# Editing a minibinder against a clostridial helix-turn-helix protein

The target is a helix-turn-helix protein from Clostridium sp. KNHs216, and the sequence used may be a single domain of it. The site centres on a helix and loop running from Asn76 to Pro85, flanked by Ile52 and by Glu171 near the C-terminus. All structures and binding effects described here come from prediction, and none has been measured in a laboratory.

Target sequence: MGNNSFIRIPYGGENAIMQKATKAGDNVYYLARMKAAEYNDQLNSREGAAQIVCIERTRLANIELGNINPYPEEVNLMANIYNAPELVNYYCSSQCPLGCGRVDRLSPRNLESAALKIGRLTRHIDEIAQVVSDIAEDGQITQEERPAFEESMKQLLALKTSIEELLLVAEHT

Starting binder, 83 residues: SEKRRLFARFMRAAEQFAAVQQMEDPEERRRAMEGLLKRIRAFIREAREYLRETGVGTRRVRSKLAFMELIERYLERELEEEQ

A model of the two together, with the target as the first chain:
Amino acid sequence: MGNNSFIRIPYGGENAIMQKATKAGDNVYYLARMKAAEYNDQLNSREGAAQIVCIERTRLANIELGNINPYPEEVNLMANIYNAPELVNYYCSSQCPLGCGRVDRLSPRNLESAALKIGRLTRHIDEIAQVVSDIAEDGQITQEERPAFEESMKQLLALKTSIEELLLVAEHT
Amino acid sequence: SEKRRLFARFMRAAEQFAAVQQMEDPEERRRAMEGLLKRIRAFIREAREYLRETGVGTRRVRSKLAFMELIERYLERELEEEQ
């Protein structure tokens, strides 16, 4: 439950989505708090963090242990207070009923990895664009065209994800 | 830098908002909400100016701006209801 929500969203009863508990050390919300604590000592403890993210301490502990999922407004608060935009992608891709299966999970490792991946994919962008243009000319995909179309879509999706990962890494420069 | 100053201003406003939510005295709380609203409006103006002039690396500033716009609307409603 989102006690002390600064936005007067009705506390709509307990919607504990049953998930297996995870160790706090692996939980993205915990890791984001600990990283933020390097620059804001109030965040070193759950007691201090609870006061500023406006999430009751026991609830925050359960979120960080993976016993419950946060509400979207709590994710928004944590992402902004911890300066960790990756929490929004994690929630939307992995915990939100609307985003699961629709929003890809990003894995922003480092600038070099992101740049190499984009470099590889963009070397053939003209070829991908040509395949898509040829197939889309009449708005229909024949059985003969389907394998090439599917490969091009796969490559475009990989490029989309790589671009998003690079842009996320760029937030830290 | 201007980005770091915006983040520092955001954190001060967020801390004030958290403190306001814990106040029990209605008159003290109301005065704090009025002061906070003024600070939030200043942040919103500054963040919008930054975003008008900056094209990349703006996701965190956009997120913080949207967040403060939510708090602005909340405070405006609270202050109207208490009158």
């Amino acid at each position: 439950m989102g006690n002390n929500s600064f936005i007067r969203i009705p506390y709509g009863g307990e919607n504990a989505i049953m998930q297996k508990a995870t160790k706090a050390g692996d939980n993205v919300y915990y890791l984001a708090r600990m990283k933020a604590a390097e620059y804001n000592d109030q965040l070193n403890s759950r007691e201090g963090a609870a006061q500023i993210v406006c999430i009751e301490r026991t609830r925050l502990a359960n979120i960080e242990l993976g016993n419950i999922n946060p509400y979207p407004e709590e994710v928004n608060l944590m992402a902004n207070i911890y300066n960790a935009p990756e929490l929004v992608n994690y929630y939307c891709s992995s915990q939100c009923p609307l985003g699961c299966g629709r929003v890809d999970r990003l894995s922003p490792r480092n600038l070099e990895s992101a740049a190499l991946k984009i470099g590889r994919l963009t070397r053939h962008i003209d070829e991908i664009a040509q395949v898509v243009s040829d197939i889309a000319e009449d708005g229909q995909i024949t059985q003969e065209e389907r394998p090439a179309f599917e490969e091009s879509m796969k490559q475009l999706l990989a490029l989309k994800t790589s671009i998003e990962e690079l842009l996320l890494v760029a937030e830290h420069t | 830098s201007e980005k770091r100053r915006l983040f520092a201003r955001f954190m001060r406003a967020a801390e004030q908002f958290a403190a306001v939510q814990q106040m029990e005295d209605p008159e003290e709380r109301r005065r704090a909400m009025e002061g906070l609203l003024k600070r939030i409006r200043a942040f919103i103006r500054e963040a919008r100016e930054y975003l008008r002039e900056t094209g990349v690396g703006t996701r965190r500033v956009r997120s913080k701006l949207a967040f403060m716009e939510l708090i602005e609307r909340y405070l405006e409603r609270e202050l109207e209801e208490e009158q």

Initially, binder helix 1 rests Phe7, Phe10, Met11 and Glu15 against target Asn83, Asn80, Ile81 and Ile52, respectively, while helix 3 runs along the target from Glu171 to Leu77. Each round edits the working design, meaning the best so far, and is compared with it. Edited positions always belong to the binder.

## The Ile52 patch and the Asn80 and Glu171 surface

Round 1 tries Glu15Ile, which is expected to reduce affinity. Glu15 lies against target Ile52, so a hydrophobic replacement looks reasonable. The variant has no reliably predicted placement on the target, however, leaving the cause unclear.

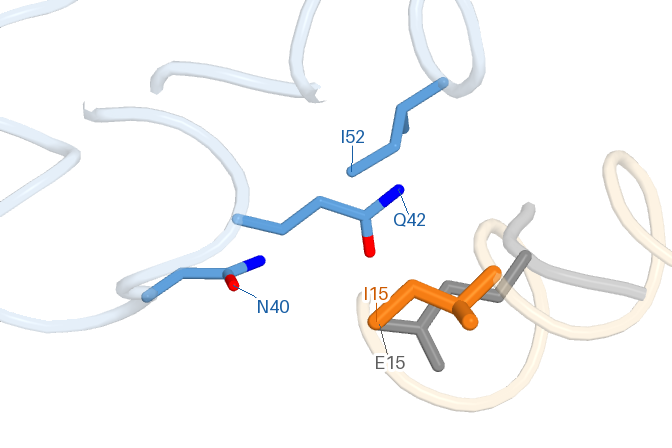
Glu15Ile near target Asn40, Gln42 and Ile52, with the old side chain gray, the new one orange and target residues blue. Only one of the repeated predictions is pictured each time, with dashes for its possible hydrogen bonds; the description keeps to bonds found in a majority of the models.

In round 2, Thr58Gln + Arg60Ser + Lys64Leu + Tyr74Asp is expected to hurt binding. Arg60 forms a salt bridge with target Glu171 and lies against Asn83 and Pro85, while Lys64 hydrogen-bonds to Asn80 and Asn83. Serine lacks arginine's reach and charge, and a leucine side chain cannot hydrogen-bond. Those losses may matter, but the complex is uncertain and no edit is isolated.

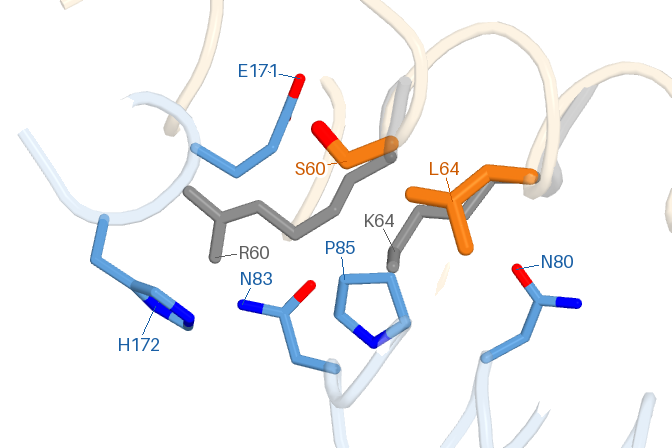
Arg60Ser and Lys64Leu, laid onto the earlier design's pose, with target Asn80, Asn83, Pro85 and Glu171.

Round 3, Thr58Val + Arg60Leu, is expected to leave affinity about the same and is not kept. Loop position 58 bonds to target Glu171 through its backbone, which valine does as well as threonine. Leu60 gives up the salt bridge but retains a backbone bond to Glu171 and contact with Asn83 and Pro85, suggesting that the charge is dispensable here.

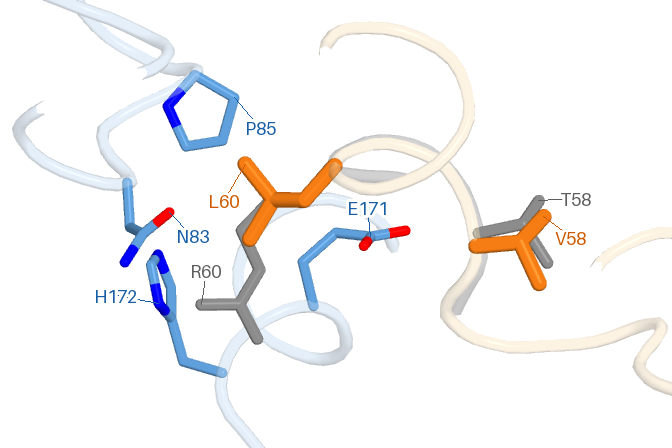
Arg60Leu and Thr58Val beside target Asn83, Pro85, Glu171 and His172.

Phe17Glu + Gln21Phe + Arg60Gln + Lys64Tyr, in round 4, is expected to lower affinity. Phe17 and Gln21 on helix 1 have no consistent target partner at this stage. The other edits change the side chains facing target Asn80, Asn83 and Pro85, and tyrosine may be an awkward substitute for flexible lysine. Without a dependable model of the complex, that remains a guess.

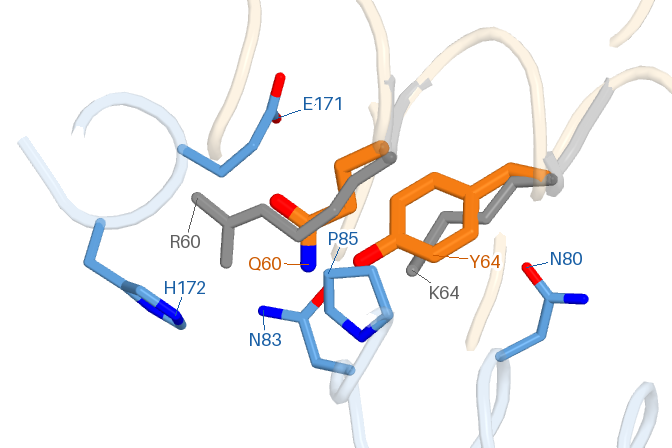
Arg60Gln and Lys64Tyr, laid onto the earlier design's pose, near target Asn80, Asn83, Pro85 and Glu171.

Round 5 combines Phe10Ile + Arg59Ser + Glu78Gln + Glu81Trp and is expected to hurt. Phe10 lies against target Asn80, and Arg59 against Pro85 and Glu171, whereas the two glutamates make no lasting target contact. The smaller residues at 10 and 59 could leave gaps, although the variant's placement is too uncertain to tell. The starting sequence remains the working design.

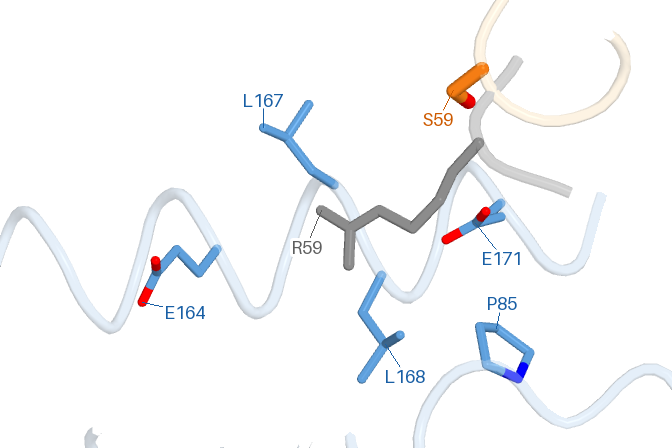
Arg59Ser near target Pro85, Glu164, Leu167 and Glu171.

## Around target Asn80 and Asn40

The edit in round 6 is Phe67His, and it is expected to enhance affinity greatly. On helix 3, Phe67 lies against target Leu77. Histidine keeps that contact, adds contact with Asn80 and Ile81, and hydrogen-bonds to Asn80. A ring bearing polar nitrogens plausibly suits this spot, where an amide sits among hydrophobic side chains.

The wider interface also shifts. Binder Glu15 and Gln21 gain hydrogen bonds to target Asn40 and Asn3, respectively, and Phe17 meets Cys54, while the Lys3 salt bridge to Glu171 disappears. His67 is carried forward.

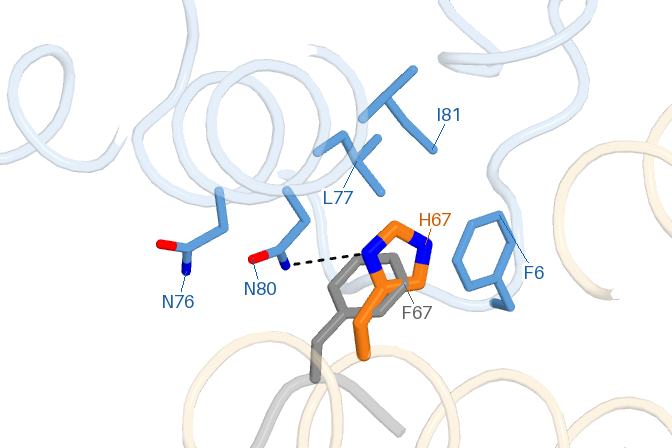
Phe67His among target Leu77, Asn80 and Ile81.

For round 7, Phe7Tyr + Glu15Ile is expected to reduce affinity sharply. Tyr7 sits more fully against target Asn83 than Phe7, which now only grazes it. Ile15 exchanges the hydrogen bond to Asn40 for contact with Ile52. Binder Met11 gains target Asn40 and Leu43, but Phe17 loses Cys54 and Gln21 loses Asn3.

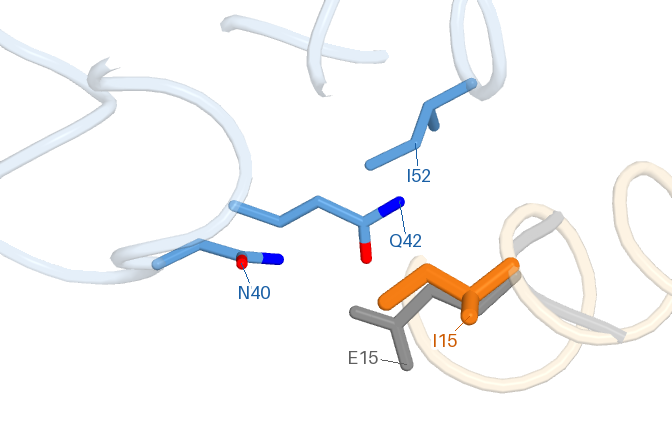
Glu15Ile with target Asn40, Gln42 and Ile52.

Round 8 tests Glu15Ile alone on the His67 design, where it is expected to hurt. Isoleucine again meets target Ile52 at the expense of the Asn40 bond, and binder Gln21 again parts from Asn3. Isoleucine has now fared worse in both backgrounds, so the position seems to prefer glutamate's polar tip. The larger drop in round 7 suggests that Tyr7 adds a cost in that pairing.

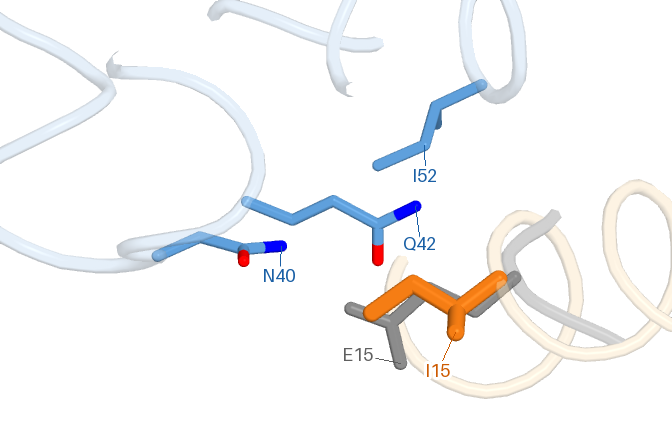
Glu15Ile as a single edit, near target Asn40, Gln42 and Ile52.

With Lys64Gly, round 9 is expected to weaken binding severely, and no trustworthy complex emerges. Lys64 lies along target Asn80 and hydrogen-bonds to its backbone and to Asn83. Glycine removes the side chain and tends to destabilize helices, either of which could explain the result.

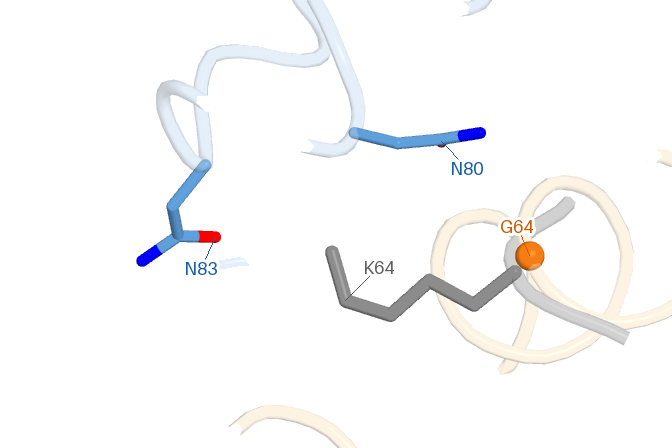
Lys64Gly opposite target Asn80 and Asn83.

## The target's N-terminus and the helix 1 face

Round 10 introduces Phe7Trp + Tyr74Asp, which is expected to hurt considerably. Trp7 rests on target Asn83. In the working design, Tyr74 on helix 3 hydrogen-bonds to target Asn3 and lies against Phe6, and the short, charged aspartate keeps neither contact. Binder Glu15 also loses Asn40, and Phe17 loses Phe6 and Cys54. Releasing the target's N-terminal segment may contribute, but so may tryptophan's bulk.

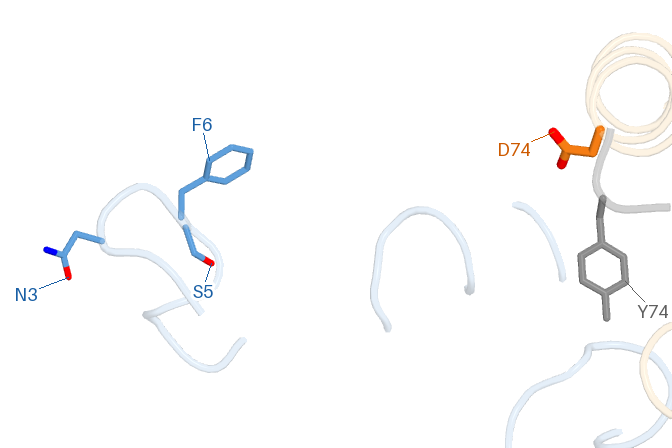
Tyr74Asp beside target Asn3, Ser5 and Phe6.

Gln22Asn, the edit of round 11, is expected to cause a large drop in affinity. Gln22 only brushes target Met1 and Gln51, and asparagine, one methylene shorter, holds neither. So small a change in contacts does not account for the size of the effect.

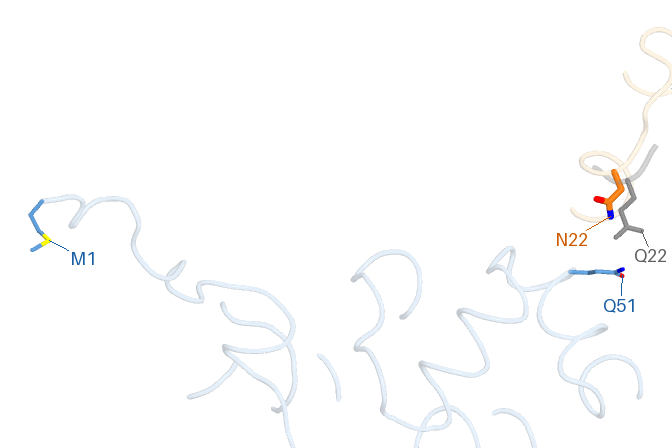
Gln22Asn near target Met1 and Gln51.

In round 12, Phe7Asn is expected to reduce affinity substantially. Asn7 loses the light contact with target Asn83, binder Gln21 leaves Asn3, and Lys64 no longer bonds to the Asn80 backbone. The ring may help seat the binder despite touching the target so little, and asparagine is also a poor helix former.

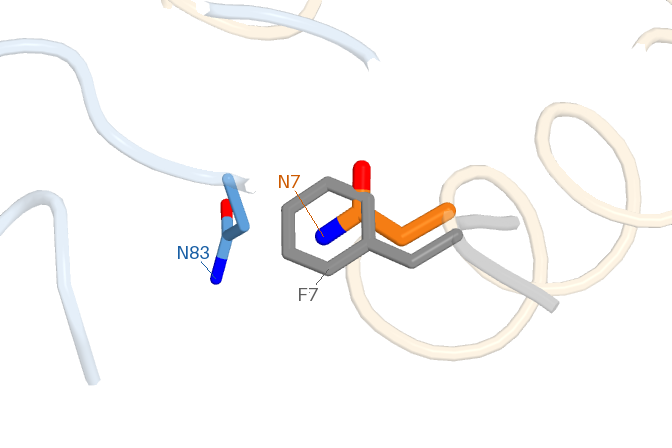
Phe7Asn opposite target Asn83.

Round 13 pairs Glu15Gln + Ile71Leu and is expected to hurt greatly. Gln15 settles against target Ile52 without the Asn40 bond, although glutamine can hydrogen-bond. On helix 3, Leu71 loses isoleucine's contact with target Phe6 and only skims Ile7 and Cys54. Binder Phe17 and Gln21 also let go of the target's N-terminal segment. Either edit could be responsible, and the working design still differs from the start only by His67.

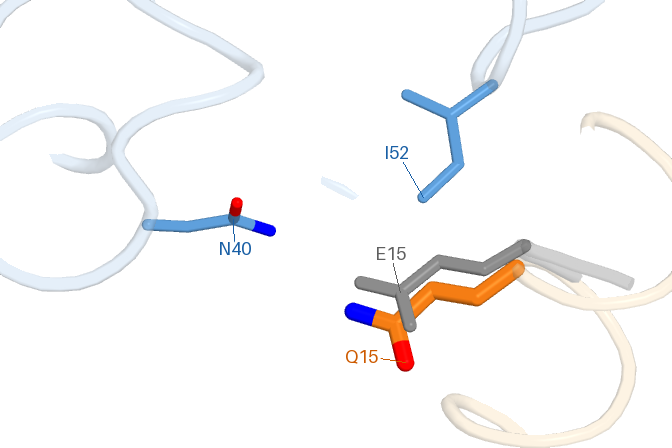
Glu15Gln with target Asn40 and Ile52.

## The Asn83 to Pro85 loop and the facing binder helices

Round 14 makes Phe7Tyr + Met33Phe + Arg60Leu + Lys64Gln, a combination expected to enhance affinity. Tyr7 lies against target Asn83 and hydrogen-bonds to the Ile81 backbone, a bond not seen in round 7. Leu60 gives up the Glu171 salt bridge and a hydrogen bond to Asn83 but still covers Asn83 and Pro85. Gln64 reproduces lysine's bonds to the Asn80 backbone and Asn83 with a neutral amide. Position 33, on helix 2, has no regular target contact before or after.

Binder Lys3 gains bonds to the backbone of target Ala170 and Glu171, and Met11 reaches Asn40, while Phe17 loses Phe6 and Cys54 and Gln21 loses its Asn3 bond. No single edit can be credited, and all four are carried forward.

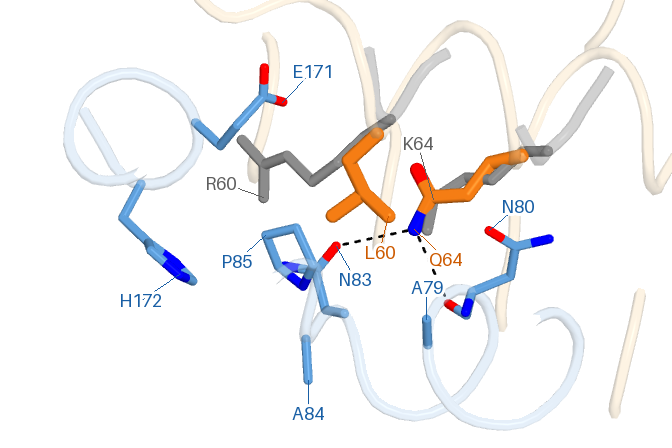
Arg60Leu and Lys64Gln along target Asn80, Asn83, Pro85 and Glu171.

Arg9Lys + Ala14Met + Leu60Phe + His67Gln, in round 15, is expected to reduce affinity markedly. Position 9 stays out of contact, Met14 presses on target Ile52, and Phe60 spreads across Ala79, Asn80, Asn83, Pro85 and Glu171. Gln67 touches Leu77 but lacks histidine's Asn80 bond and Ile81 contact. Binder Tyr7 also loses its contact with Asn83, and Phe10 leaves Asn80 and Ile81. The larger side chains may displace helix 1, or the loss of histidine may dominate.

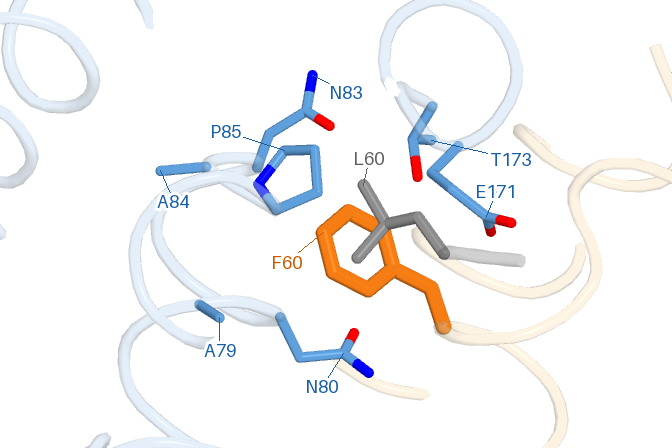
Leu60Phe against target Ala79, Asn80, Asn83, Pro85 and Glu171.

In round 16, Arg4Lys + Val61Leu is expected to help, and both edits are kept. Neither position has a steady target partner before or after, so contacts do not explain the gain. Leucine favors helices more than valine does and might steady helix 3, but its effect is not separated from that of Lys4.

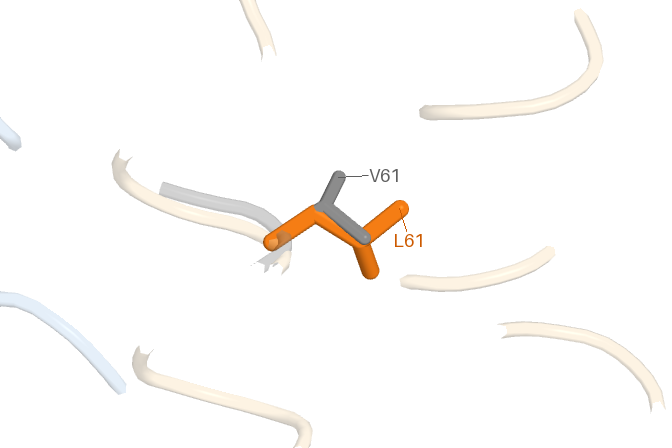
Val61Leu, with no target residue close enough to be drawn.

## The resulting design

The best design overall is that of round 16, carrying Arg4Lys + Phe7Tyr + Met33Phe + Arg60Leu + Val61Leu + Lys64Gln + Phe67His. Its interface is modelled with confidence, and it is expected to bind far better than the starting design.

Final binder: SEKKRLYARFMRAAEQFAAVQQMEDPEERRRAFEGLLKRIRAFIREAREYLRETGVGTRLLRSQLAHMELIERYLERELEEEQ

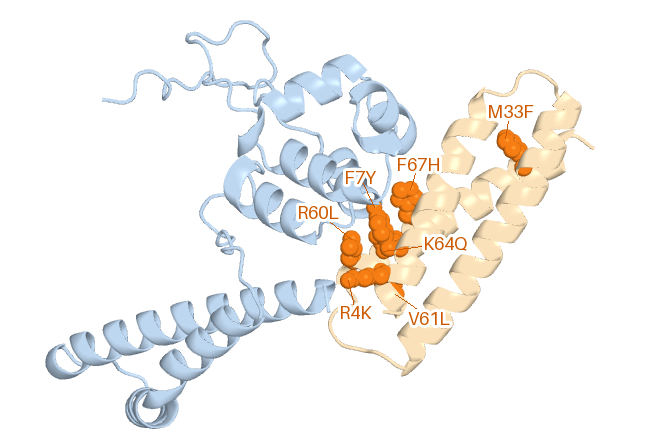
The whole final complex, with the target pale blue, the binder pale orange and side chains that differ from the start as orange spheres.

## What this target wants

The predictions favor polar partners around target Asn80, supplied by binder Ser63, Gln64 and His67. Histidine at 67 has the clearest support, as a single edit that combines hydrogen bonding with ring contact. At 64, a long hydrogen-bond donor such as lysine or glutamine fits.

On helix 1, they favor phenylalanine or, in the final combination, tyrosine at 7, and glutamate at 15 facing target Asn40. Binder Phe10 and Met11 cover target Ile81, with Met11 extending to Leu43 and Ile52, though neither is tested alone. Target Glu171 is held largely through backbone bonds involving binder positions 3 and 58 to 60, so leucine can serve at 60 against Pro85. Binder Arg59 adds a salt bridge to target Glu164.

The predictions argue against Asn7, Ile15, Asn22 and Gly64 in the binder, each unfavorable as a single edit. Trp7, Met14, Gln15, Phe60, Gln67, Leu71 and Asp74 appear only in unfavorable combinations, which warrants caution without establishing individual blame.